# Fitting a nanobody to a transglutaminase-like domain

How can a few short loops grip a surface that mixes charged, polar and greasy side chains? Covering the greasy ones can favor binding, but any charge or polar group buried along the way needs a partner to replace water. This is the problem posed by our target, a transglutaminase-like domain-containing protein.

Target sequence: MRLSVRHTTNYTFTEPPVHGLQRLRLTPKSTQGQEVLDWTMRFENASQELEYEDQHSNTVTLISVQPDAKHVAVECIGTVETDDKLGVIGKHSGHLPLWCFMGQTRLTRPGPKLRAFLRDIDHSGENKLDFLHRLSDAIRDEVDYTIGSTGVGTTAEEAVERAQGVCQDHAHIFIGAAREVDIPARYVSGYLMMTDRVDQDATHAWAEAYIEELGWVGFDISNGISPDPKYIRVATGRDYRDAAPITGMSLGGQSDGMSVDVAVEQQTTEQ

Starting nanobody (VHH): QVQLQESGGGLVQPGGSLRLSCAASGTKIHKRAMGWYRQAPGKERELVASIWALGYLEYAESVEGRFTISRDNVKNTLYLQMNSLKPEDTAMYYCRDDTRNSWGQGTQVTVSS

The two are predicted to dock like this:
């Protein structure tokens, strides 16, 4: 499947920063089942300073915000070709060993509510894939998808306690639970094509878990499926903070808000 | 245990319409990816339409514009509205909980003059 992506992120400042640096994780990489054909970034009121690979093998673009800017715009345009691998990404690779994906973070760490939730799910069997599917189902049953109910700093424990969250929260709960039972797991940020609409208000997030016989396997808890060729992986990490599309540092200023416009559509004509 | 019961199949003339229903128990269909599949004699079972937990819709090319998948979360029932039926649509139609890989028993749709 060949997917065309246009992703525009706009954010505004209530007070312009004196100096601003932003790390962008908006550039997908070619991996098993995913080939990046082209990818271009453009900036308004910002300049690219450098591009590097982080410890998670994410492509990071560092930009500087122009002084006194009231807004910044970032536009990504590209084409990615995807193949159906039945939700399997493949064997572990990259700079970090698997055990790095077994350690809890502040965002994923189970507390009393998440541990109680996990105790009600039988994980004593031999089939880890079956357990992970049941875990995904149980999270969806327990935690309603509710836009605006949580923020980027909401922990997995807090989301379970509130019984409300979005794709980020679902992924963090899954990751925390998997790690608690010694299954390596990681956070994924990316795009999802929707055939009933082209324009979307956000990027998507899901989880991957490592199964020795299969490698990394994807789980979209929020949609209740395994990722297919309509998904584009952009960044991975231990949690949202490692994979966040945009993270930044500024001297002075205050951010007012961020708007995201994503368009993903299939290219049906290849010539 | 997930249980899915299809109904609404039958004999219809070309150009006619049918509405299939799938009553579900043991699952909350609005929290699952749900689908309609069909199998014609001598053919493999194929996807007709799906609706994901967050409302994403998917249709086979052969039925796009003619069929509509929907759900009623209060009745916990999945629907397939089939319009402009063709002889090629003749098949056994199955409801499936795609997330849990659970199937209904099927309902026969026959389109003939």
């Amino acid at each position: 499947m060949r997917l065309s992506v246009r992703h525009t992120t706009n954010y505004t400042f209530t007070e312009p920063p004196v100096h601003g640096l932003q790390r962008l994780r908006l550039t997908p990489k070619s991996t098993q089942g995913q080939e990046v054909l082209d990818w271009t970034m453009r900036f308004e009121n910002a300049s690219q300073e450098l591009e590097y690979e982080d410890q998670h093998s994410n492509t990071v673009t560092l930009i500087s915000v122009q002084p006194d800017a009231k807004h910044v715009a970032v536009e990504c345009i590209g084409t990615v070709e995807t193949d159906d691998k039945l939700g399997v990404i493949g064997k572990h690779s990259g700079h970090l060993p698997l055990w790095c994906f077994m350690g809890q973070t502040r965002l994923t760490r189970p507390g009393p509510k998440l541990r109680a939730f996990l105790r009600d799910i039988d994980h004593s069997g031999e089939n880890k894939l079956d357990f992970l599917h049941r875990l995904s189902d149980a999270i969806r049953d327990e935690v309603d998808y509710t836009i605006g109910s949580t923020g980027v700093g909401t922990t997995a424990e807090e989301a379970v306690e509130r019984a409300q969250g979005v794709c980020q929260d679902h992924a963090h709960i899954f990751i925390g639970a998997a790690r608690e039972v010694d299954i390596p797991a990681r956070y994924v940020s990316g795009y999802l094509m929707m055939t009933d609409r082209v324009d979307q208000d956000a990027t998507h997030a899901w989880a991957e878990a490592y199964i020795e016989e299969l490698g990394w396997v994807g789980f979209d808890i929020s949609n209740g499926i395994s990722p297919d060729p309509k998904y584009i992986r952009v960044a991975t990490g231990r949690d949202y903070r490692d994979a966040a599309p945009i993270t930044g540092m500024s001297l002075g200023g205050q951010s007012d808000g961020m708007s995201v416009d994503v368009a993903v559509e299939q290219q049906t004509t290849e010539q | 245990q997930v249980q899915l019961q299809e109904s609404g199949g039958g004999l219809v003339q070309p150009g006619g319409s049918l509405r299939l229903s799938c009553a579900a128990s043991g699952t909350k269909i609005h929290k699952r990816a749900m689908g309609w599949y069909r199998q014609a004699p001598g053919k493999e079972r194929e996807l007709v339409a799906s609706i994901w937990a967050l409302g994403y819709l998917e249709y086979a090319e052969s039925v796009e514009g003619r069929f509509t998948i929907s759900r009623d979360n209060v009745k916990n029932t999945l629907y397939l509205q089939m319009n402009s039926l063709k002889p090629e649509d003749t098949a056994m139609y199955y409801c499936r909980d795609d997330t849990r890989n659970s199937w209904g028993q099927g309902t026969q749709v026959t389109v003939s003059s």

Nothing here has been measured: the structures are computed, and every outcome is inferred from them. Residues are numbered sequentially along each chain, with no antibody numbering scheme. Each step mutates the working design, the best nanobody so far, and is compared with it. The starting nanobody has no reliably modelled placement on the target.

## Across the three binding loops

Q: Step 1 makes L54F and E58Q in CDR2. What is the effect?

A: The pair is predicted to be deleterious. It adds an aromatic ring and removes a negative charge, but with neither version reliably placed, contacts cannot explain the decline. The starting sequence stays.

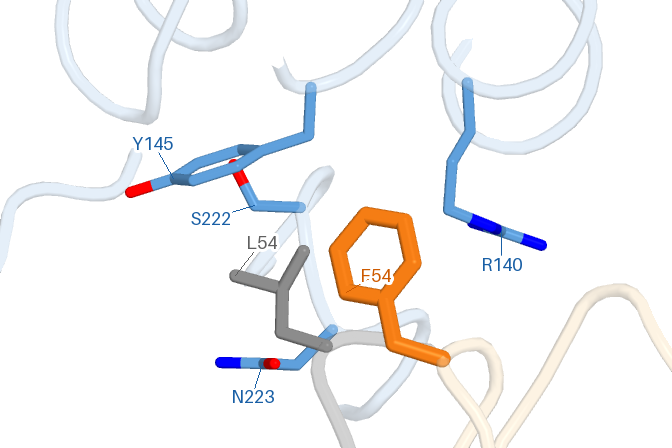
L54F near target Arg140, Tyr145, Ser222 and Asn223, with the old side chain gray, the new one orange and the target's residues blue. Here and below, any dashes link polar atoms that lie close in one sampled model; the description keeps to bonds found in a majority of the models.

Q: Step 2 combines E58D in CDR2 with T99S in CDR3. How do they fare?

A: They are predicted to be beneficial, and both enter the working design. A well-defined complex now appears. The binder's Asp58 forms a salt bridge with target Lys230 and a hydrogen bond with Thr195. Its Ser99 hydrogen-bonds to target Asp137 and, through its backbone, to His133. These smaller side chains may fit more easily, though neither can be credited alone.

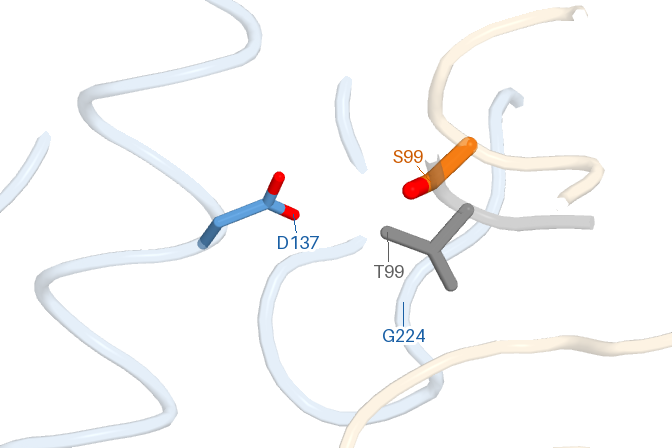
T99S with target Asp137 and Gly224.

Q: What follows in step 3, from K31G in CDR1 and L54R in CDR2?

A: The prediction is strongly deleterious, so both are dropped. The binder's Lys31, although close to the like charge of target Arg140, had a salt bridge with Asp144 and a hydrogen bond to the Asp141 backbone. Its Leu54 rested against target Tyr145 and Ser222. The mutant has no dependable placement, perhaps from losing the salt bridge, from charging a nonpolar contact, or both.

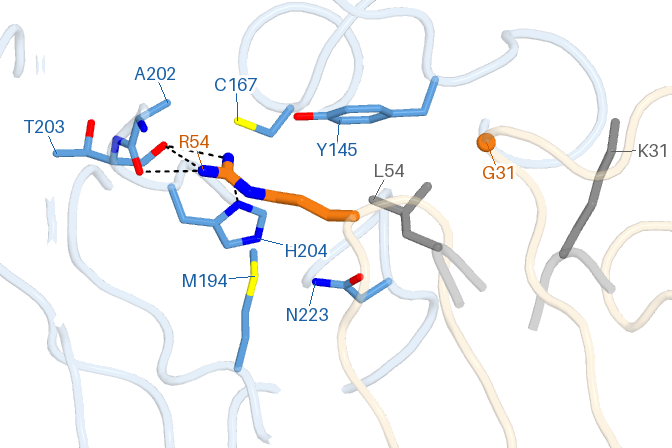
L54R and K31G, with target residues including Tyr145, Met194, His204 and Asn223.

## CDR2 and the target's loops

Q: Step 4 brings A53G and Y56R into CDR2. What happens?

A: This pair is predicted to be strongly deleterious and is discarded. The binder's Ala53 lay against target Asn223, joined backbone to backbone by a hydrogen bond. Its Tyr56 lined the target loop from Met194 to Asp196 and hydrogen-bonded to Thr195. Glycine may loosen CDR2, and arginine may suit Met194 poorly, but the mutant's placement is too uncertain to tell.

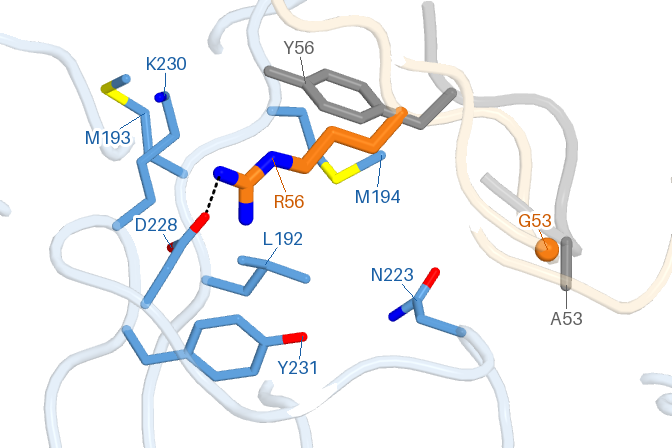
Y56R and A53G, with target residues including Leu192, Met194, Asn223 and Lys230.

Q: How does step 5, with W52F and Y56L in CDR2, turn out?

A: It is predicted to be deleterious, and the working design stands. The binder's Trp52 covered target Leu192, Asn223, Ile225 and Tyr231, while leucine at 56 lacks the hydroxyl that tyrosine offered the Thr195 loop. Shrinking both side chains leaves no convincing complex, and the blame cannot be divided.

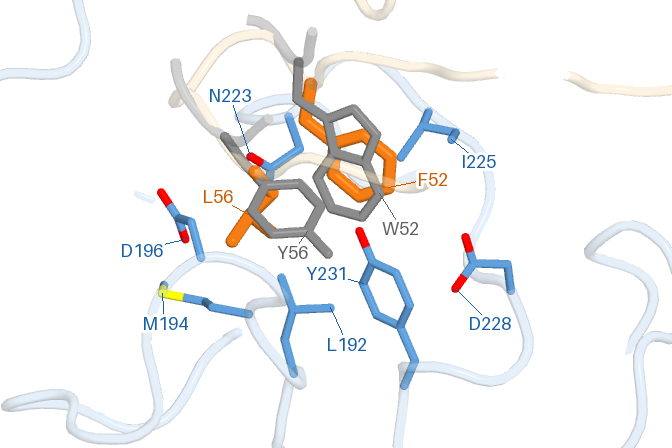
W52F and Y56L, with target residues including Leu192, Met194, Ile225 and Tyr231.

Q: Step 6 pairs L57F in CDR2 with R100S in CDR3. What results?

A: The pair is predicted to be neutral and is not adopted. The binder's Leu57 only grazed target Thr195 and Asp196, whereas Phe57 leans on Asp196 and makes a backbone hydrogen bond to Thr195. Meanwhile Ser100 gives up arginine's salt bridge with target Asp137 and its contact with Arg134. The gain and loss may cancel, or both may be small.

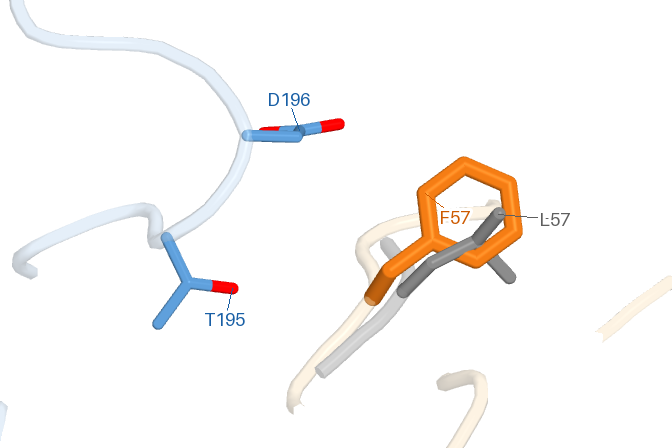
L57F with target Thr195 and Asp196.

Q: What does L54T do on its own in step 7?

A: This CDR2 mutation is predicted to be strongly deleterious, so Leu54 stays. The complex can no longer be modelled with confidence. Threonine is shorter, more polar and branched near the backbone, so it probably cannot reproduce leucine's fit against target Tyr145 and Ser222. The earlier pairs with phenylalanine or arginine here also fit a preference for leucine.

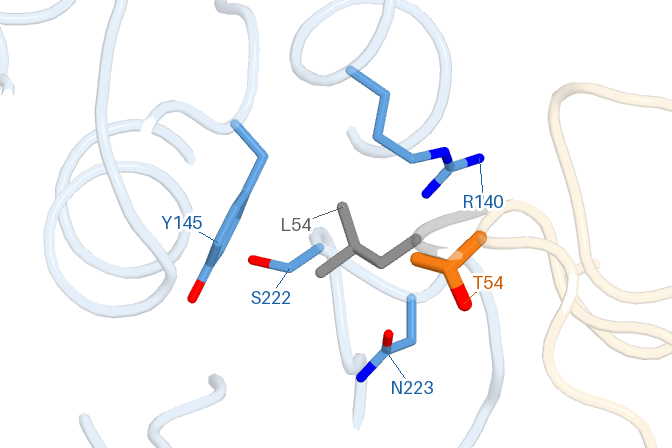
L54T with target Arg140, Tyr145, Ser222 and Asn223.

Q: And what does W52L, also in CDR2, do in step 8?

A: It is predicted to be strongly beneficial and joins the working design. The binder's Leu52 keeps tryptophan's contacts with target Asn223 and Ile225 but lets go of Leu192 and Tyr231. Nearby, the binder's Leu54 gains a backbone hydrogen bond to Asn223, and its Tyr56 moves off Thr195. A slimmer, nonaromatic side chain may let the loop seat better, even while touching less of the target.

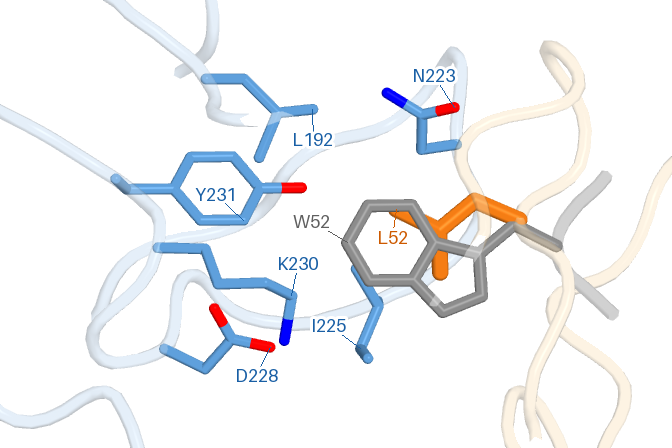
W52L, with target residues including Leu192, Asn223, Ile225 and Tyr231.

## Around the target's Asn223 and Met194

Q: Step 9 introduces A33L in CDR1 and Y59K in CDR2. What is the verdict?

A: A strongly deleterious effect is predicted, and neither is kept. The binder's Ala33 only brushed target Asn223, Gly224 and Ile225, as its Tyr59 did Thr195. Such light contacts do little to explain why the modelled complex becomes unreliable. Leucine may lack room, or lysine may unsettle the nanobody's own structure.

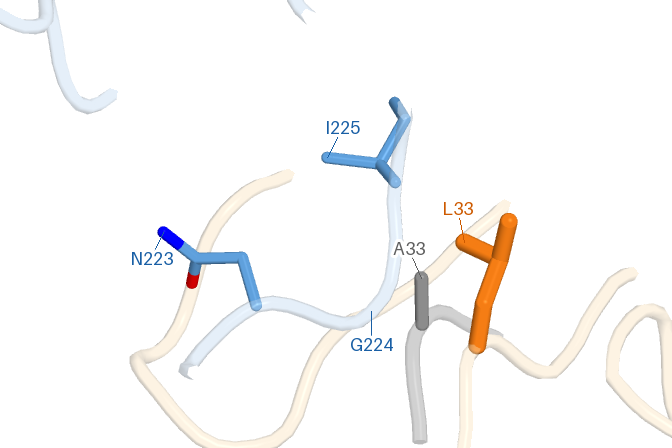
A33L with target Asn223, Gly224 and Ile225.

Q: Where does step 10 lead, with L52M in CDR2 and R100N in CDR3?

A: The predicted effect is neutral, leaving the working design unchanged. The binder's Met52 holds leucine's contacts with target Asn223 and Ile225 and also reaches Leu192. Its Asn100 loses arginine's salt bridges with target Asp137 and Asp141. As in step 6, those bridges look dispensable, unless the accompanying mutation compensates.

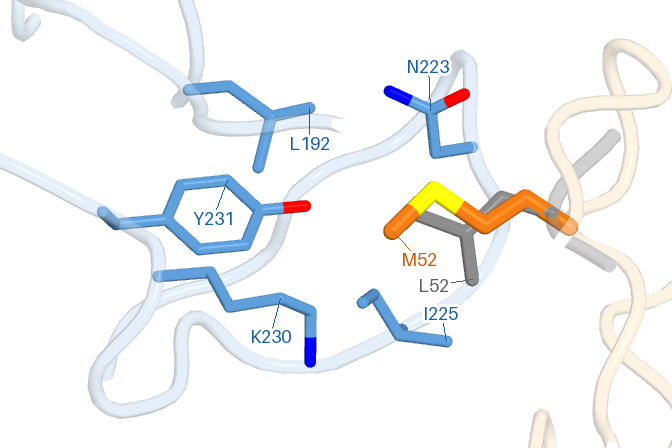
L52M, with target residues including Leu192, Asn223 and Ile225.

Q: Step 11 changes neighbors in CDR2, G55I and Y56F. How does it fare?

A: It is predicted to be strongly deleterious and is set aside, with no credible placement remaining. The binder's Tyr56 now lies against target Leu192, Met194 and Asn223, which phenylalanine could plausibly do too. Its Gly55 has no consistent target contact, but glycine permits backbone turns that isoleucine resists. A distorted loop is therefore one possible cause.

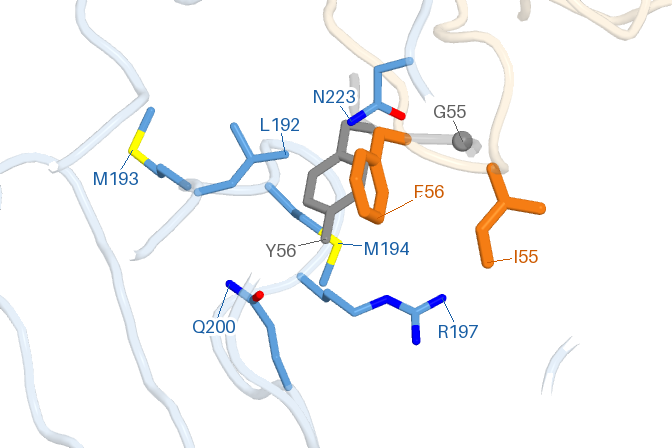
Y56F and G55I, with target residues including Leu192, Met194, Arg197 and Asn223.

Q: What does step 12 show for Y56I alone?

A: The mutation is predicted to be neutral, so Tyr56 remains. The binder's Ile56 keeps contact with target Met194 but loses Leu192 and Asn223. Elsewhere, the binder's Ala33 settles against Ile225, while its Leu57 leaves Asp196. Neither ring nor hydroxyl seems essential in this working design, which casts more suspicion on G55I in step 11.

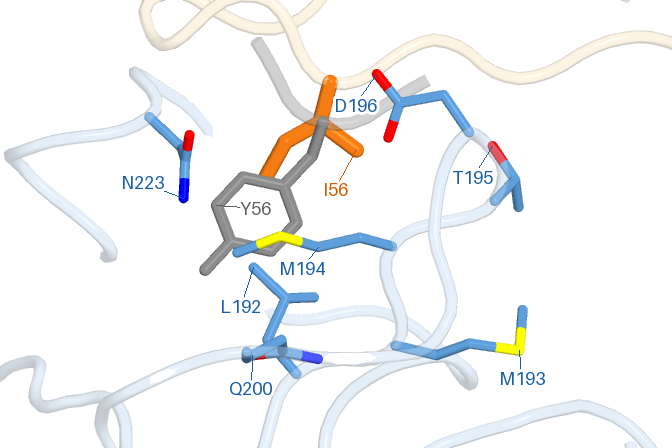
Y56I, with target residues including Leu192, Met194, Thr195 and Asn223.

## CDR1 and CDR3 beside the charged helix

Q: Step 13 makes A33Q in CDR1 and R100Q in CDR3. What comes of it?

A: Together they are predicted to be strongly deleterious, and both are dropped. The placement becomes uncertain once the binder loses Ala33's small side chain near target Gly224 and Arg100's salt bridges with Asp137 and Asp141. Other pairs tolerated losing that arginine, while both pairs enlarging residue 33 fared badly. Crowding at 33 is thus the likelier cause, though it is never tested alone.

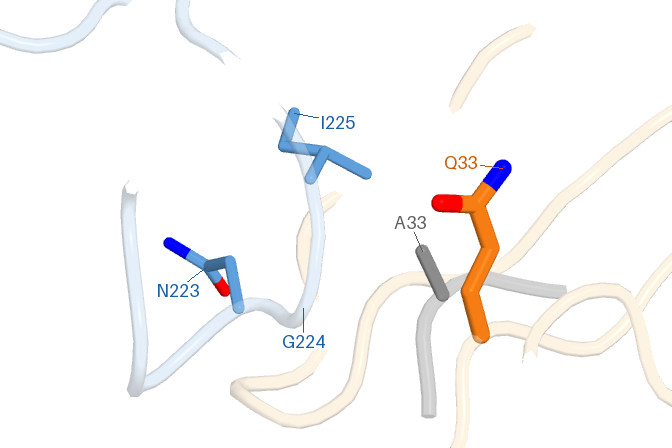
A33Q with target Asn223, Gly224 and Ile225.

Q: What happens in step 14, with R32S in CDR1 and D98I in CDR3?

A: The pair is predicted to be strongly beneficial, and both are kept. The binder's Arg32 lay against target Asp137 and formed a salt bridge with Asp141, whereas Ser32 merely skims Arg140. Its Asp98 had no lasting target contact, and Ile98 lightly meets Ile225. The binder's Lys31 gains a backbone hydrogen bond to Arg140, while its Leu54 loses the one to Asn223. These contacts do not explain so large a gain. Removing a positive charge near Arg140, or an acid near greasy Ile225, may contribute.

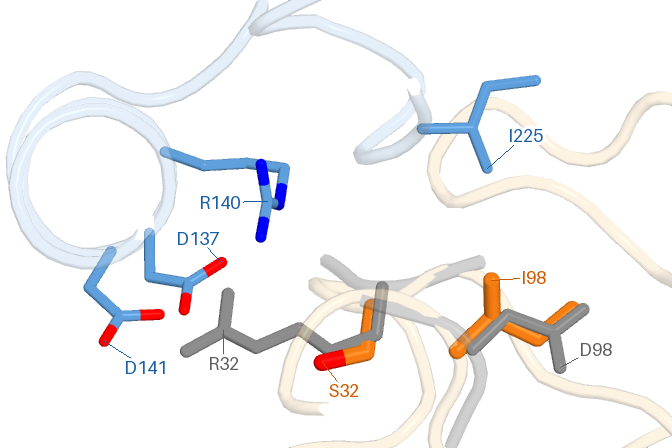
R32S and D98I with target Asp137, Arg140, Asp141 and Ile225.

## The whole interface

The best design carries R32S, W52L, E58D, D98I and T99S. It is predicted to be far better than the start and has a confidently modelled interface.

Final nanobody: QVQLQESGGGLVQPGGSLRLSCAASGTKIHKSAMGWYRQAPGKERELVASILALGYLDYAESVEGRFTISRDNVKNTLYLQMNSLKPEDTAMYYCRDISRNSWGQGTQVTVSS

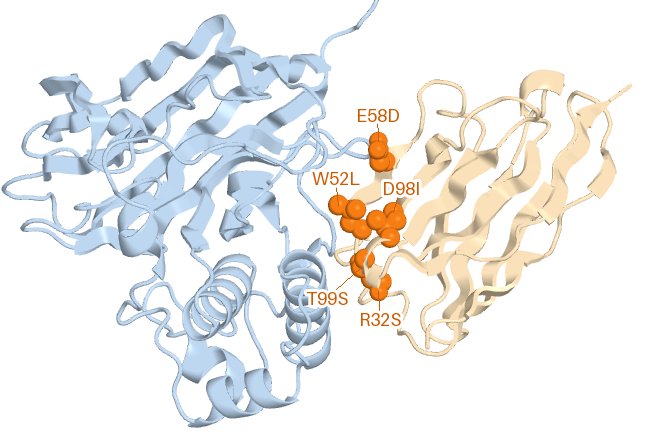
The whole final complex, with the target pale blue, the binder pale orange and the side chains that differ from the start as orange spheres.

In the models, CDR2 carries most of the interface. The predictions favor a medium-sized nonpolar side chain at binder position 52, against target Asn223 and Ile225, and leucine at 54, against Tyr145 and Ser222. Between them, Ala53 pairs its backbone with that of target Asn223. Binder position 56 covers target Met194 about as well with isoleucine as with tyrosine, and the backbone of 57 hydrogen-bonds to Thr195.

Polar contacts flank this center. The favored design sets its Lys31 against target Asp144, its Asp58 against Lys230, and its Ser99 against Arg140 and Gly224. It also has serine at 32 and isoleucine at 98, supported only as a pair. Binder Arg100 forms a salt bridge with target Asp141 but appears replaceable.

The predictions argue most directly against tryptophan at binder position 52 and threonine at 54. On the weaker evidence of paired mutations, they also disfavor enlarging Ala33 or Gly55, putting glycine at 31 or 53, and placing arginine at 54 or 56. Overall, they favor well-fitted side chains and a preserved loop shape over simply adding contacts.